# Substitutions in a nanobody designed against ClpS

The target is the ATP-dependent Clp protease adapter protein ClpS: MGLMNSATLPRADEDVDTRRAPETPWQTVVWNDPVNLMSYVTHVFRTYFGFSAQRAESLMLAVHHEGHAVVAEGAREQMELHVHAMHDYGLSATVRKAPE

The starting binder was a nanobody (VHH): DVQLVESGGGLVQAGGSLRLSCAASGFMMLESQQYWGRQAPGKGREWVSGIVNQHENGAYASSVKGRFTISRDNAKNTLYLQMNNLKPEDTALYYCVKEGMDLALQRLNGGTEYYWGQGTQVTVSS

A model of the two together, with the target as the first chain:
Amino acid sequence: MGLMNSATLPRADEDVDTRRAPETPWQTVVWNDPVNLMSYVTHVFRTYFGFSAQRAESLMLAVHHEGHAVVAEGAREQMELHVHAMHDYGLSATVRKAPE
Amino acid sequence: DVQLVESGGGLVQAGGSLRLSCAASGFMMLESQQYWGRQAPGKGREWVSGIVNQHENGAYASSVKGRFTISRDNAKNTLYLQMNNLKPEDTALYYCVKEGMDLALQRLNGGTEYYWGQGTQVTVSS
Repeated sequence: MGLMNSATLPRADEDVDTRRAPETPWQTVVWNDPVNLMSYVTHVFRTYFGFSAQRAESLMLAVHHEGHAVVAEGAREQMELHVHAMHDYGLSATVRKAPE
Repeated sequence: DVQLVESGGGLVQAGGSLRLSCAASGFMMLESQQYWGRQAPGKGREWVSGIVNQHENGAYASSVKGRFTISRDNAKNTLYLQMNNLKPEDTALYYCVKEGMDLALQRLNGGTEYYWGQGTQVTVSS
């Protein structure tokens, strides 16, 4: 028995250009700060986001060398949850719209 | 290649239940974050629910809180959305999203870490 999906309503993907929704994507940006050790930042990235050791270290190095890193991209509400979590860990973070 | 394949949608009467699945390949769900979104016909995309980390309860849009439950089975590399007490306004294309990170590094490599599935249609009749 198949799904009834195909016949019921105009599908959203038929009405929307692929990946061009104006309200997405948003980014969670972690900023460099003078207080936190590099190893702590790596630990937070591993513990909260579940990144591999290599990925977490790469993002931490971007924070320290480039001043920031985009650690997540997606819906605004999800990115705001990440910002609040980063603040709870004592890291500096903000949300911003991704550039088109 | 990263892939996200949603399933479990269909036609259901108001008050009914559905369970959506999002099977992932090409990455480990443990190594990133995922969420469910939806798009009703003629409307913008709406965030529905996300997993904040593997140890936390999910977060939910106010319109679905108390009715929907997100979960993730890391051994099966699959994200789920249990939808109870469905209402006609829940009618939408539901899709799962893998979050991106540090797009500058990914763009230099000619790729992105931000991926969506094709979606699964949920239609709730009154």

Residues are numbered sequentially along each chain, not by an antibody scheme. All structures and outcomes here came from computer prediction, not from experiment.

The site on ClpS included a strand running from A69 to G74, the adjoining A75, and a helix bearing Q78, L81 and H82. Beside these lay the target's Y48, F49 and F51, and a helix bearing R55 and L59. The nanobody's CDR3 lay along the strand, while CDR1, CDR2 and framework residue W47 met the surrounding surface.

Each trial was compared with the reference, the best design up to that point. Substitutions always refer to the binder.

## Trial 1: Y35L/G100R

Y35 in CDR1 packed against target G74, A75 and Q78 and hydrogen-bonded to the A75 backbone. G100 in CDR3 made a backbone hydrogen bond with target E73. The variant was a far poorer predicted binder, with no reliable pose. Leucine cannot supply a side-chain hydrogen bond, and arginine may have crowded the strand.

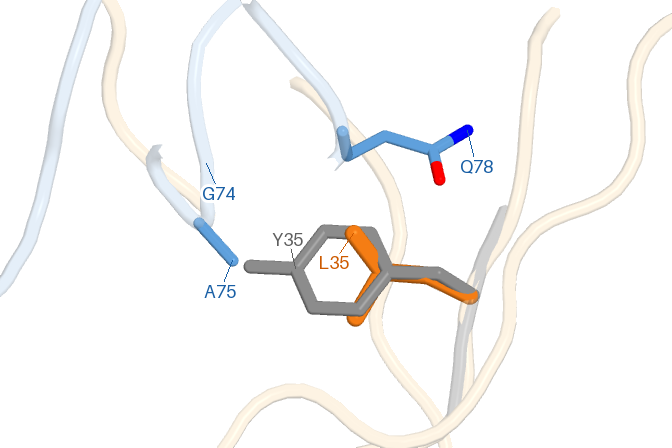
Y35L beside target G74, A75 and Q78, with the old side chain gray, the new one orange and target residues blue. Throughout, dashed lines are the polar contacts of just the one model drawn; the description keeps to bonds found in a majority of the models.

## Trial 2: E31L/D102Y

E31 in CDR1 grazed target F49, G50 and F51. D102 in CDR3 packed against target L59 and paired its backbone with V70. Predicted affinity decreased sharply, and the binder could not be placed with confidence. Both substitutions exchanged an acid for a more hydrophobic group, and their effects could not be separated.

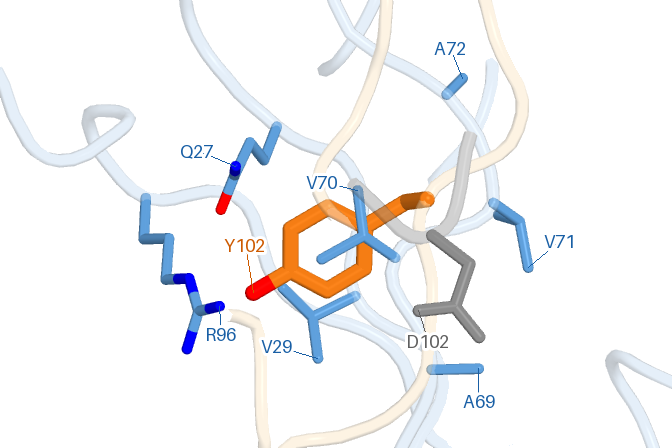
D102Y near target A69, V70, V71 and A72.

## Trial 3: E99Y/L103I

In CDR3, E99 hydrogen-bonded to target Q78 and H82 and packed against M79 and H82, while L103 rested on target E73. The modelled interface deteriorated severely, leaving no dependable pose. A bulky tyrosine probably could not reproduce the carboxylate's hydrogen bonds, although the isoleucine may also have contributed.

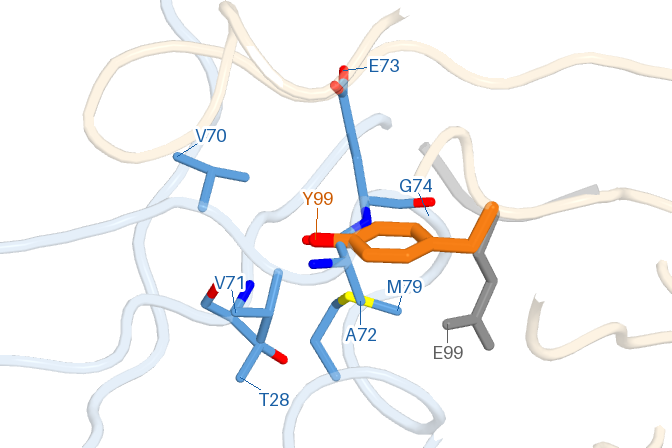
E99Y near target V71, E73, G74 and M79.

## Trial 4: Y35A/I51L

Y35 lay against target G74, A75 and Q78, and the backbone of I51 in CDR2 hydrogen-bonded to Q78. This pair ranked far worse and gave no convincing pose. Leucine retains the backbone groups of isoleucine, so removal of the tyrosine ring and hydroxyl was the likelier cause.

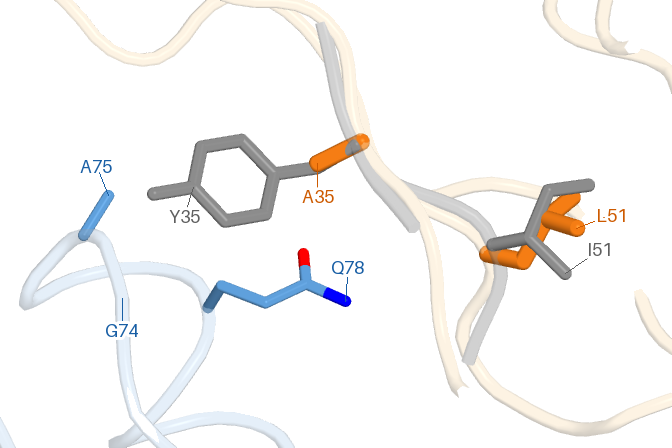
Y35A/I51L with target G74, A75 and Q78.

## Trial 5: Y35T/G100R

These substitutions again replaced the tyrosine at target A75 and the glycine at target E73. They were predicted to diminish binding greatly, and the pose was uncertain. Threonine has a hydroxyl but is probably too short to place it where tyrosine did. Arginine remained an equally plausible cause.

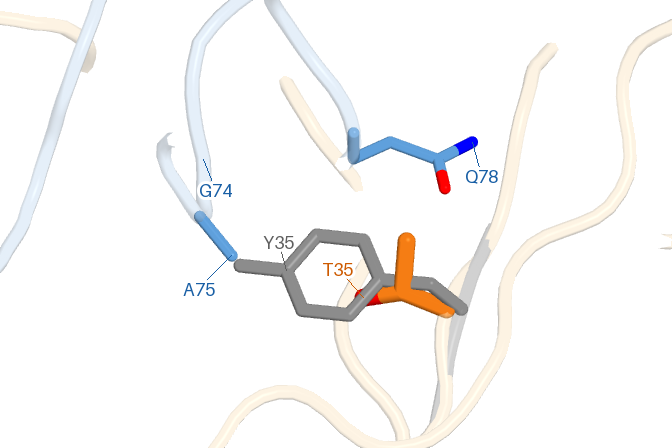
Y35T beside target G74, A75 and Q78.

## Trial 6: E31W/E113Q

E31 lightly touched target F49 to F51, and E113 in CDR3 formed a salt bridge with target R55. The variant ranked worse and lacked a trustworthy pose. Neutral glutamine cannot form a salt bridge, which may explain the loss, though the large tryptophan could also have interfered.

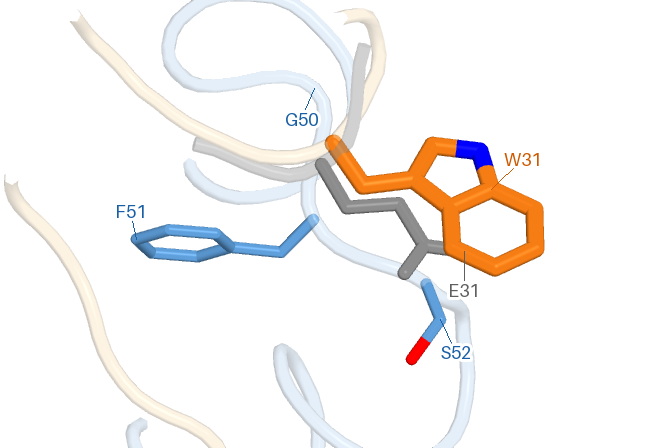
E31W near target G50, F51 and S52.

## Trial 7: Q54L/Y114M

Q54 in CDR2 brushed target Y48 and G50. Y114 in CDR3 packed against target P25, E73 and G74. The variant was a better predicted binder and became the reference.

The pose shifted, with L54 lightly touching target T47 and Y48 and M114 keeping the tyrosine's partners. Flexible methionine may have fitted that surface more easily, but the contacts did not reveal which substitution helped. Both were carried forward.

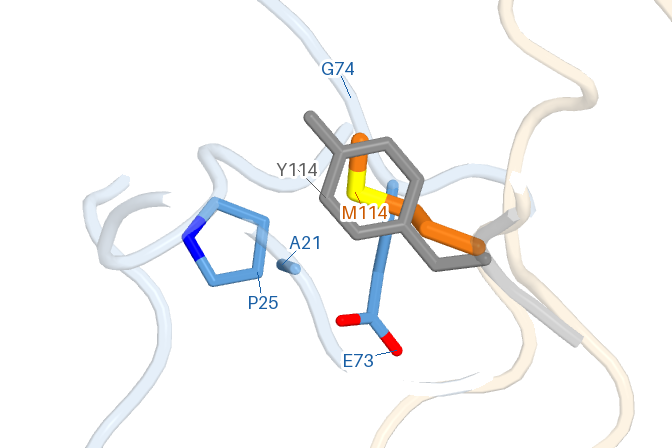
Y114M among target A21, P25, E73 and G74.

## Trial 8: Y35F/N109Y

Y35 still packed against target G74, A75 and Q78 and bonded to the A75 backbone. N109 in CDR3 had no stable target contact. Predicted affinity decreased steeply, and no pose was well supported. Phenylalanine lacks only tyrosine's hydroxyl, suggesting that the hydrogen bond mattered, unless N109Y disturbed CDR3.

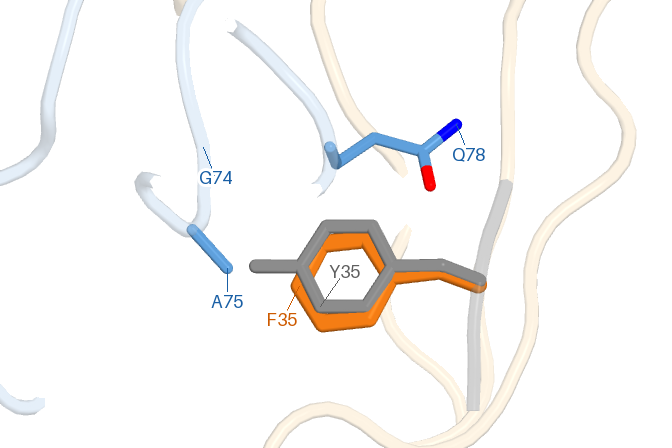
Y35F beside target G74, A75 and Q78.

## Trial 9: E31M/N53V

E31 grazed target F49 to F51 and R55, while N53 in CDR2 only brushed target Y48. The result was a much poorer predicted binder that could not be reliably positioned. Such light contacts did not explain so large a loss.

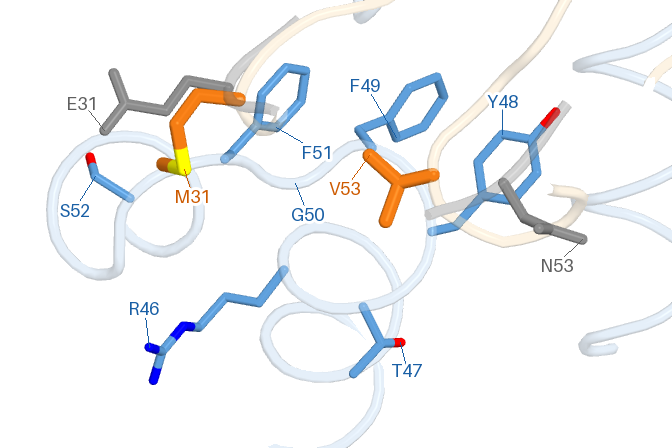
E31M/N53V near the target segment from R46 to S52.

## Trial 10: I51Y/G100Q

I51 now made only slight contact with target Q78, and G100 retained its backbone bond to target E73. The modelled interface deteriorated.

In a shifted pose, Y51 still just touched Q78, while Q100 merely grazed A72 and E73. Binder N53 gained a hydrogen bond to the target Y48 backbone, and T112 packed against E73. However, binder Q33 lost its bond to the target F49 backbone, and Y35 left G74. A side chain at position 100 may have prevented close approach to the strand.

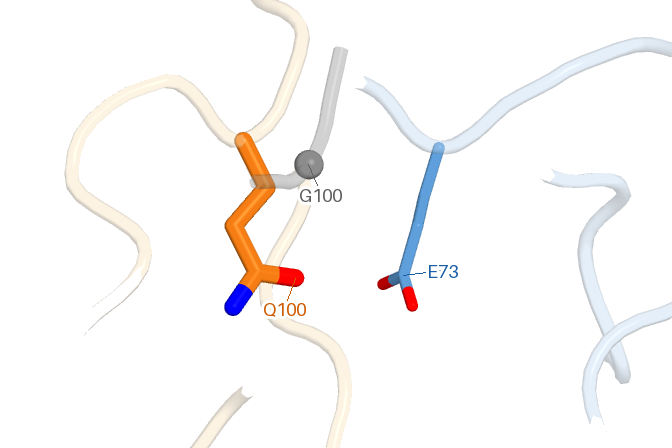
G100Q beside target E73.

## Trial 11: Y35L/Y115V

Y35 contacted target G74, A75 and Q78, whereas Y115 in CDR3 had no steady partner on the target. The variant ranked far worse, without a credible pose. Leucine at position 35 had now fared badly with G100 intact, strengthening the case for tyrosine, although Y115V could have acted indirectly.

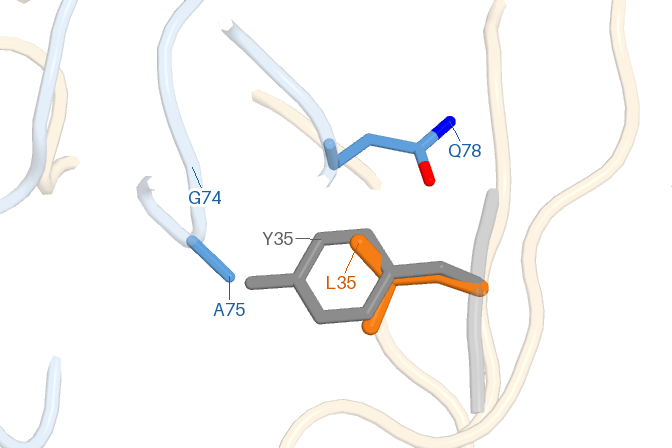
Y35L beside target G74, A75 and Q78.

## Trial 12: Y35N/I51L

Y35 was bonded to the target A75 backbone, and I51 lightly touched target Q78. The pair was predicted to diminish binding severely, and placement of the binder was unreliable. Asparagine can donate hydrogen bonds but probably lacked the reach and packing surface of tyrosine.

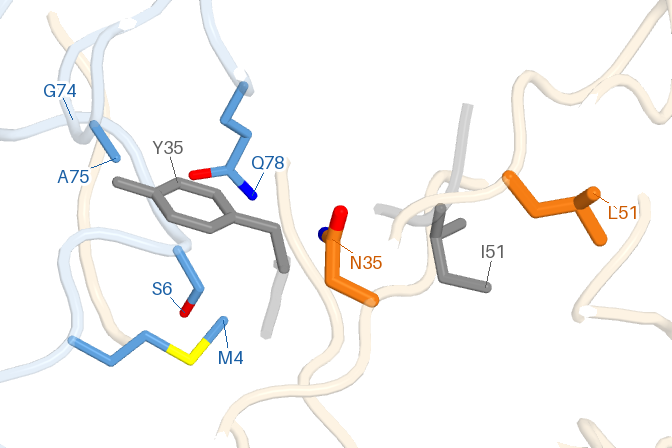
Y35N/I51L near target G74, A75 and Q78.

## Trial 13: L30F/G100T

L30 in CDR1 skimmed target F49 and G50, and G100 paired with the target E73 backbone. Predicted affinity decreased greatly.

The pose shifted, and neither new residue held a steady contact. Binder M101 gained a backbone hydrogen bond to target R55, and L103 packed against V70. Binder Q33, Y35 and E99 lost their respective contacts with target F49, G74 and M79. The resemblance to trial 10 suggested that position 100 had little room for a side chain.

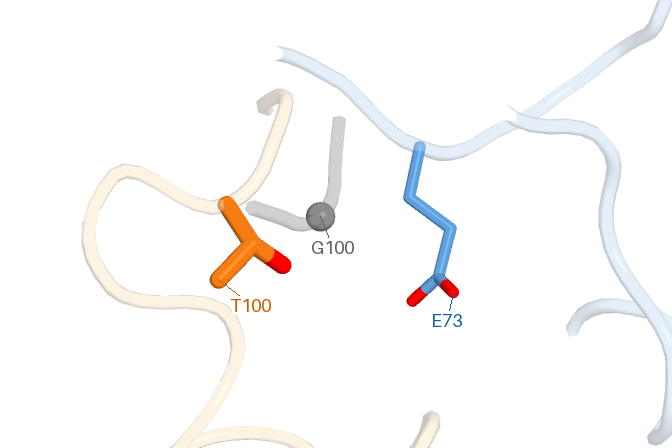
G100T beside target E73.

## Trial 14: Y35N/Y115L

Y35 lay on target G74, A75 and Q78, while Y115 made no lasting target contact. The modelled interface deteriorated badly. The binder adopted a different pose, in which N35 only grazed Q78 and L115 remained unengaged. The tyrosine at position 35 therefore seemed to help fix the binder's orientation.

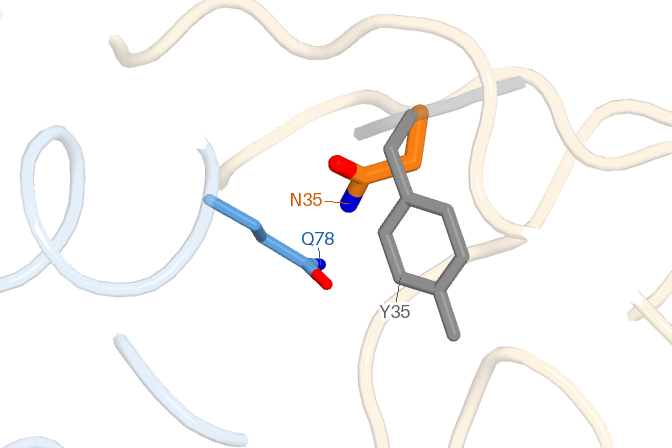
Y35N near target Q78.

## Trial 15: E31D/Y115D

E31 lightly touched target F49 to F51 and R55, and Y115 had no regular partner. This variant ranked far worse. The pose shifted, with D31 brushing only F49 and G50 and D115 making no steady contact. These small differences did not account for the outcome.

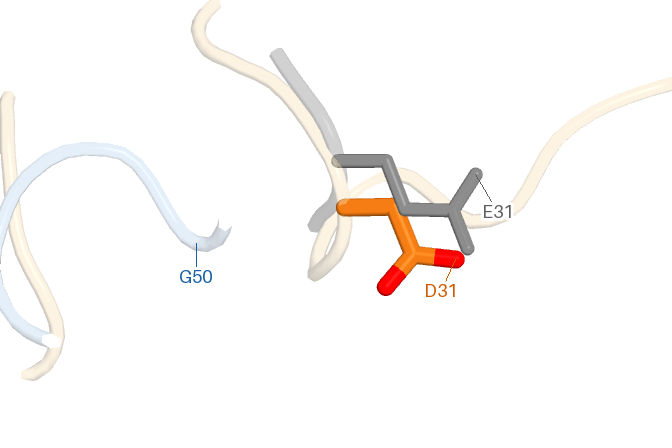
E31D near target G50.

## Trial 16: E31D/N53S

E31 sat at the edge of target F49 to F51 and R55, and N53 grazed target Y48. The variant was a far poorer predicted binder. In the shifted pose, D31 had no stable contact, S53 still grazed Y48, and binder Q33 no longer packed against target H82. Shortening residue 31 may have unsettled CDR1, but neither E31D trial isolated it.

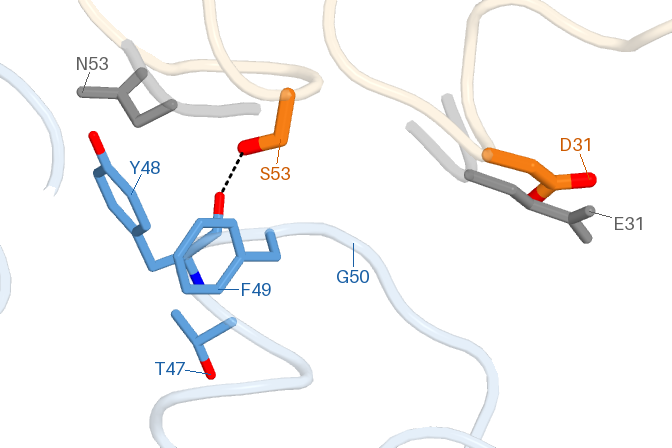
E31D/N53S near target T47, Y48, F49 and G50.

## Trial 17: L54V/D102E

L54 lightly touched target T47 and Y48, and D102 had no steady target contact in this reference. Predicted affinity increased, and the variant became the reference.

The pose shifted so that V54 packed against T47 and Y48 and formed a backbone hydrogen bond with Y48. E102 packed against target V70 and bonded to its backbone, restoring the pairing seen in the starting design. Compact valine may have let CDR2 approach more closely, while glutamate offered extra reach toward the strand. Either or both could have produced the gain.

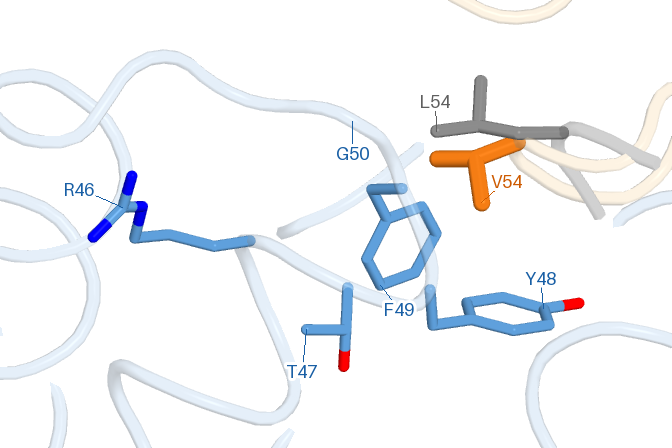
L54V beside the target segment from R46 to G50.

## The resulting design

The best design came from trial 17 and carried Q54V/D102E/Y114M relative to the start. It ranked far better than the starting nanobody, although its interface was predicted with only moderate confidence.

Its sequence was: DVQLVESGGGLVQAGGSLRLSCAASGFMMLESQQYWGRQAPGKGREWVSGIVNVHENGAYASSVKGRFTISRDNAKNTLYLQMNNLKPEDTALYYCVKEGMELALQRLNGGTEMYWGQGTQVTVSS

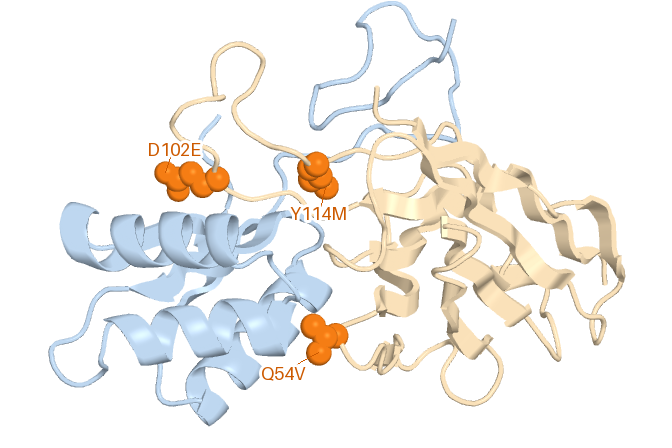
The whole complex, with ClpS pale blue, the nanobody pale orange and side chains that differ from the start as orange spheres.

## What ClpS wants from a binder

Because substitutions were made in pairs, preferences at individual positions remain inferences. The predictions favored tyrosine at binder position 35, able both to cover target G74, A75 and Q78 and to hydrogen-bond to the A75 backbone. They also favored glycine at position 100, against target E73, and glutamate at positions 99 and 113, serving target Q78 and H82, and R55, respectively. Binder Q33, W47 and M101 contributed contacts in both the starting and final models but were never varied.

The gains came with a compact hydrophobic residue at position 54, near target T47 and Y48, glutamate at 102, against V70, and methionine at 114, over P25, E73 and G74.

The predictions disfavored replacing Y35, even with phenylalanine, adding a side chain at position 100, and giving up the acids at 99 and 113. Every variant that altered E31, I51, N53 or Y115 also ranked worse, so a light or absent contact was no assurance that a position could be changed freely.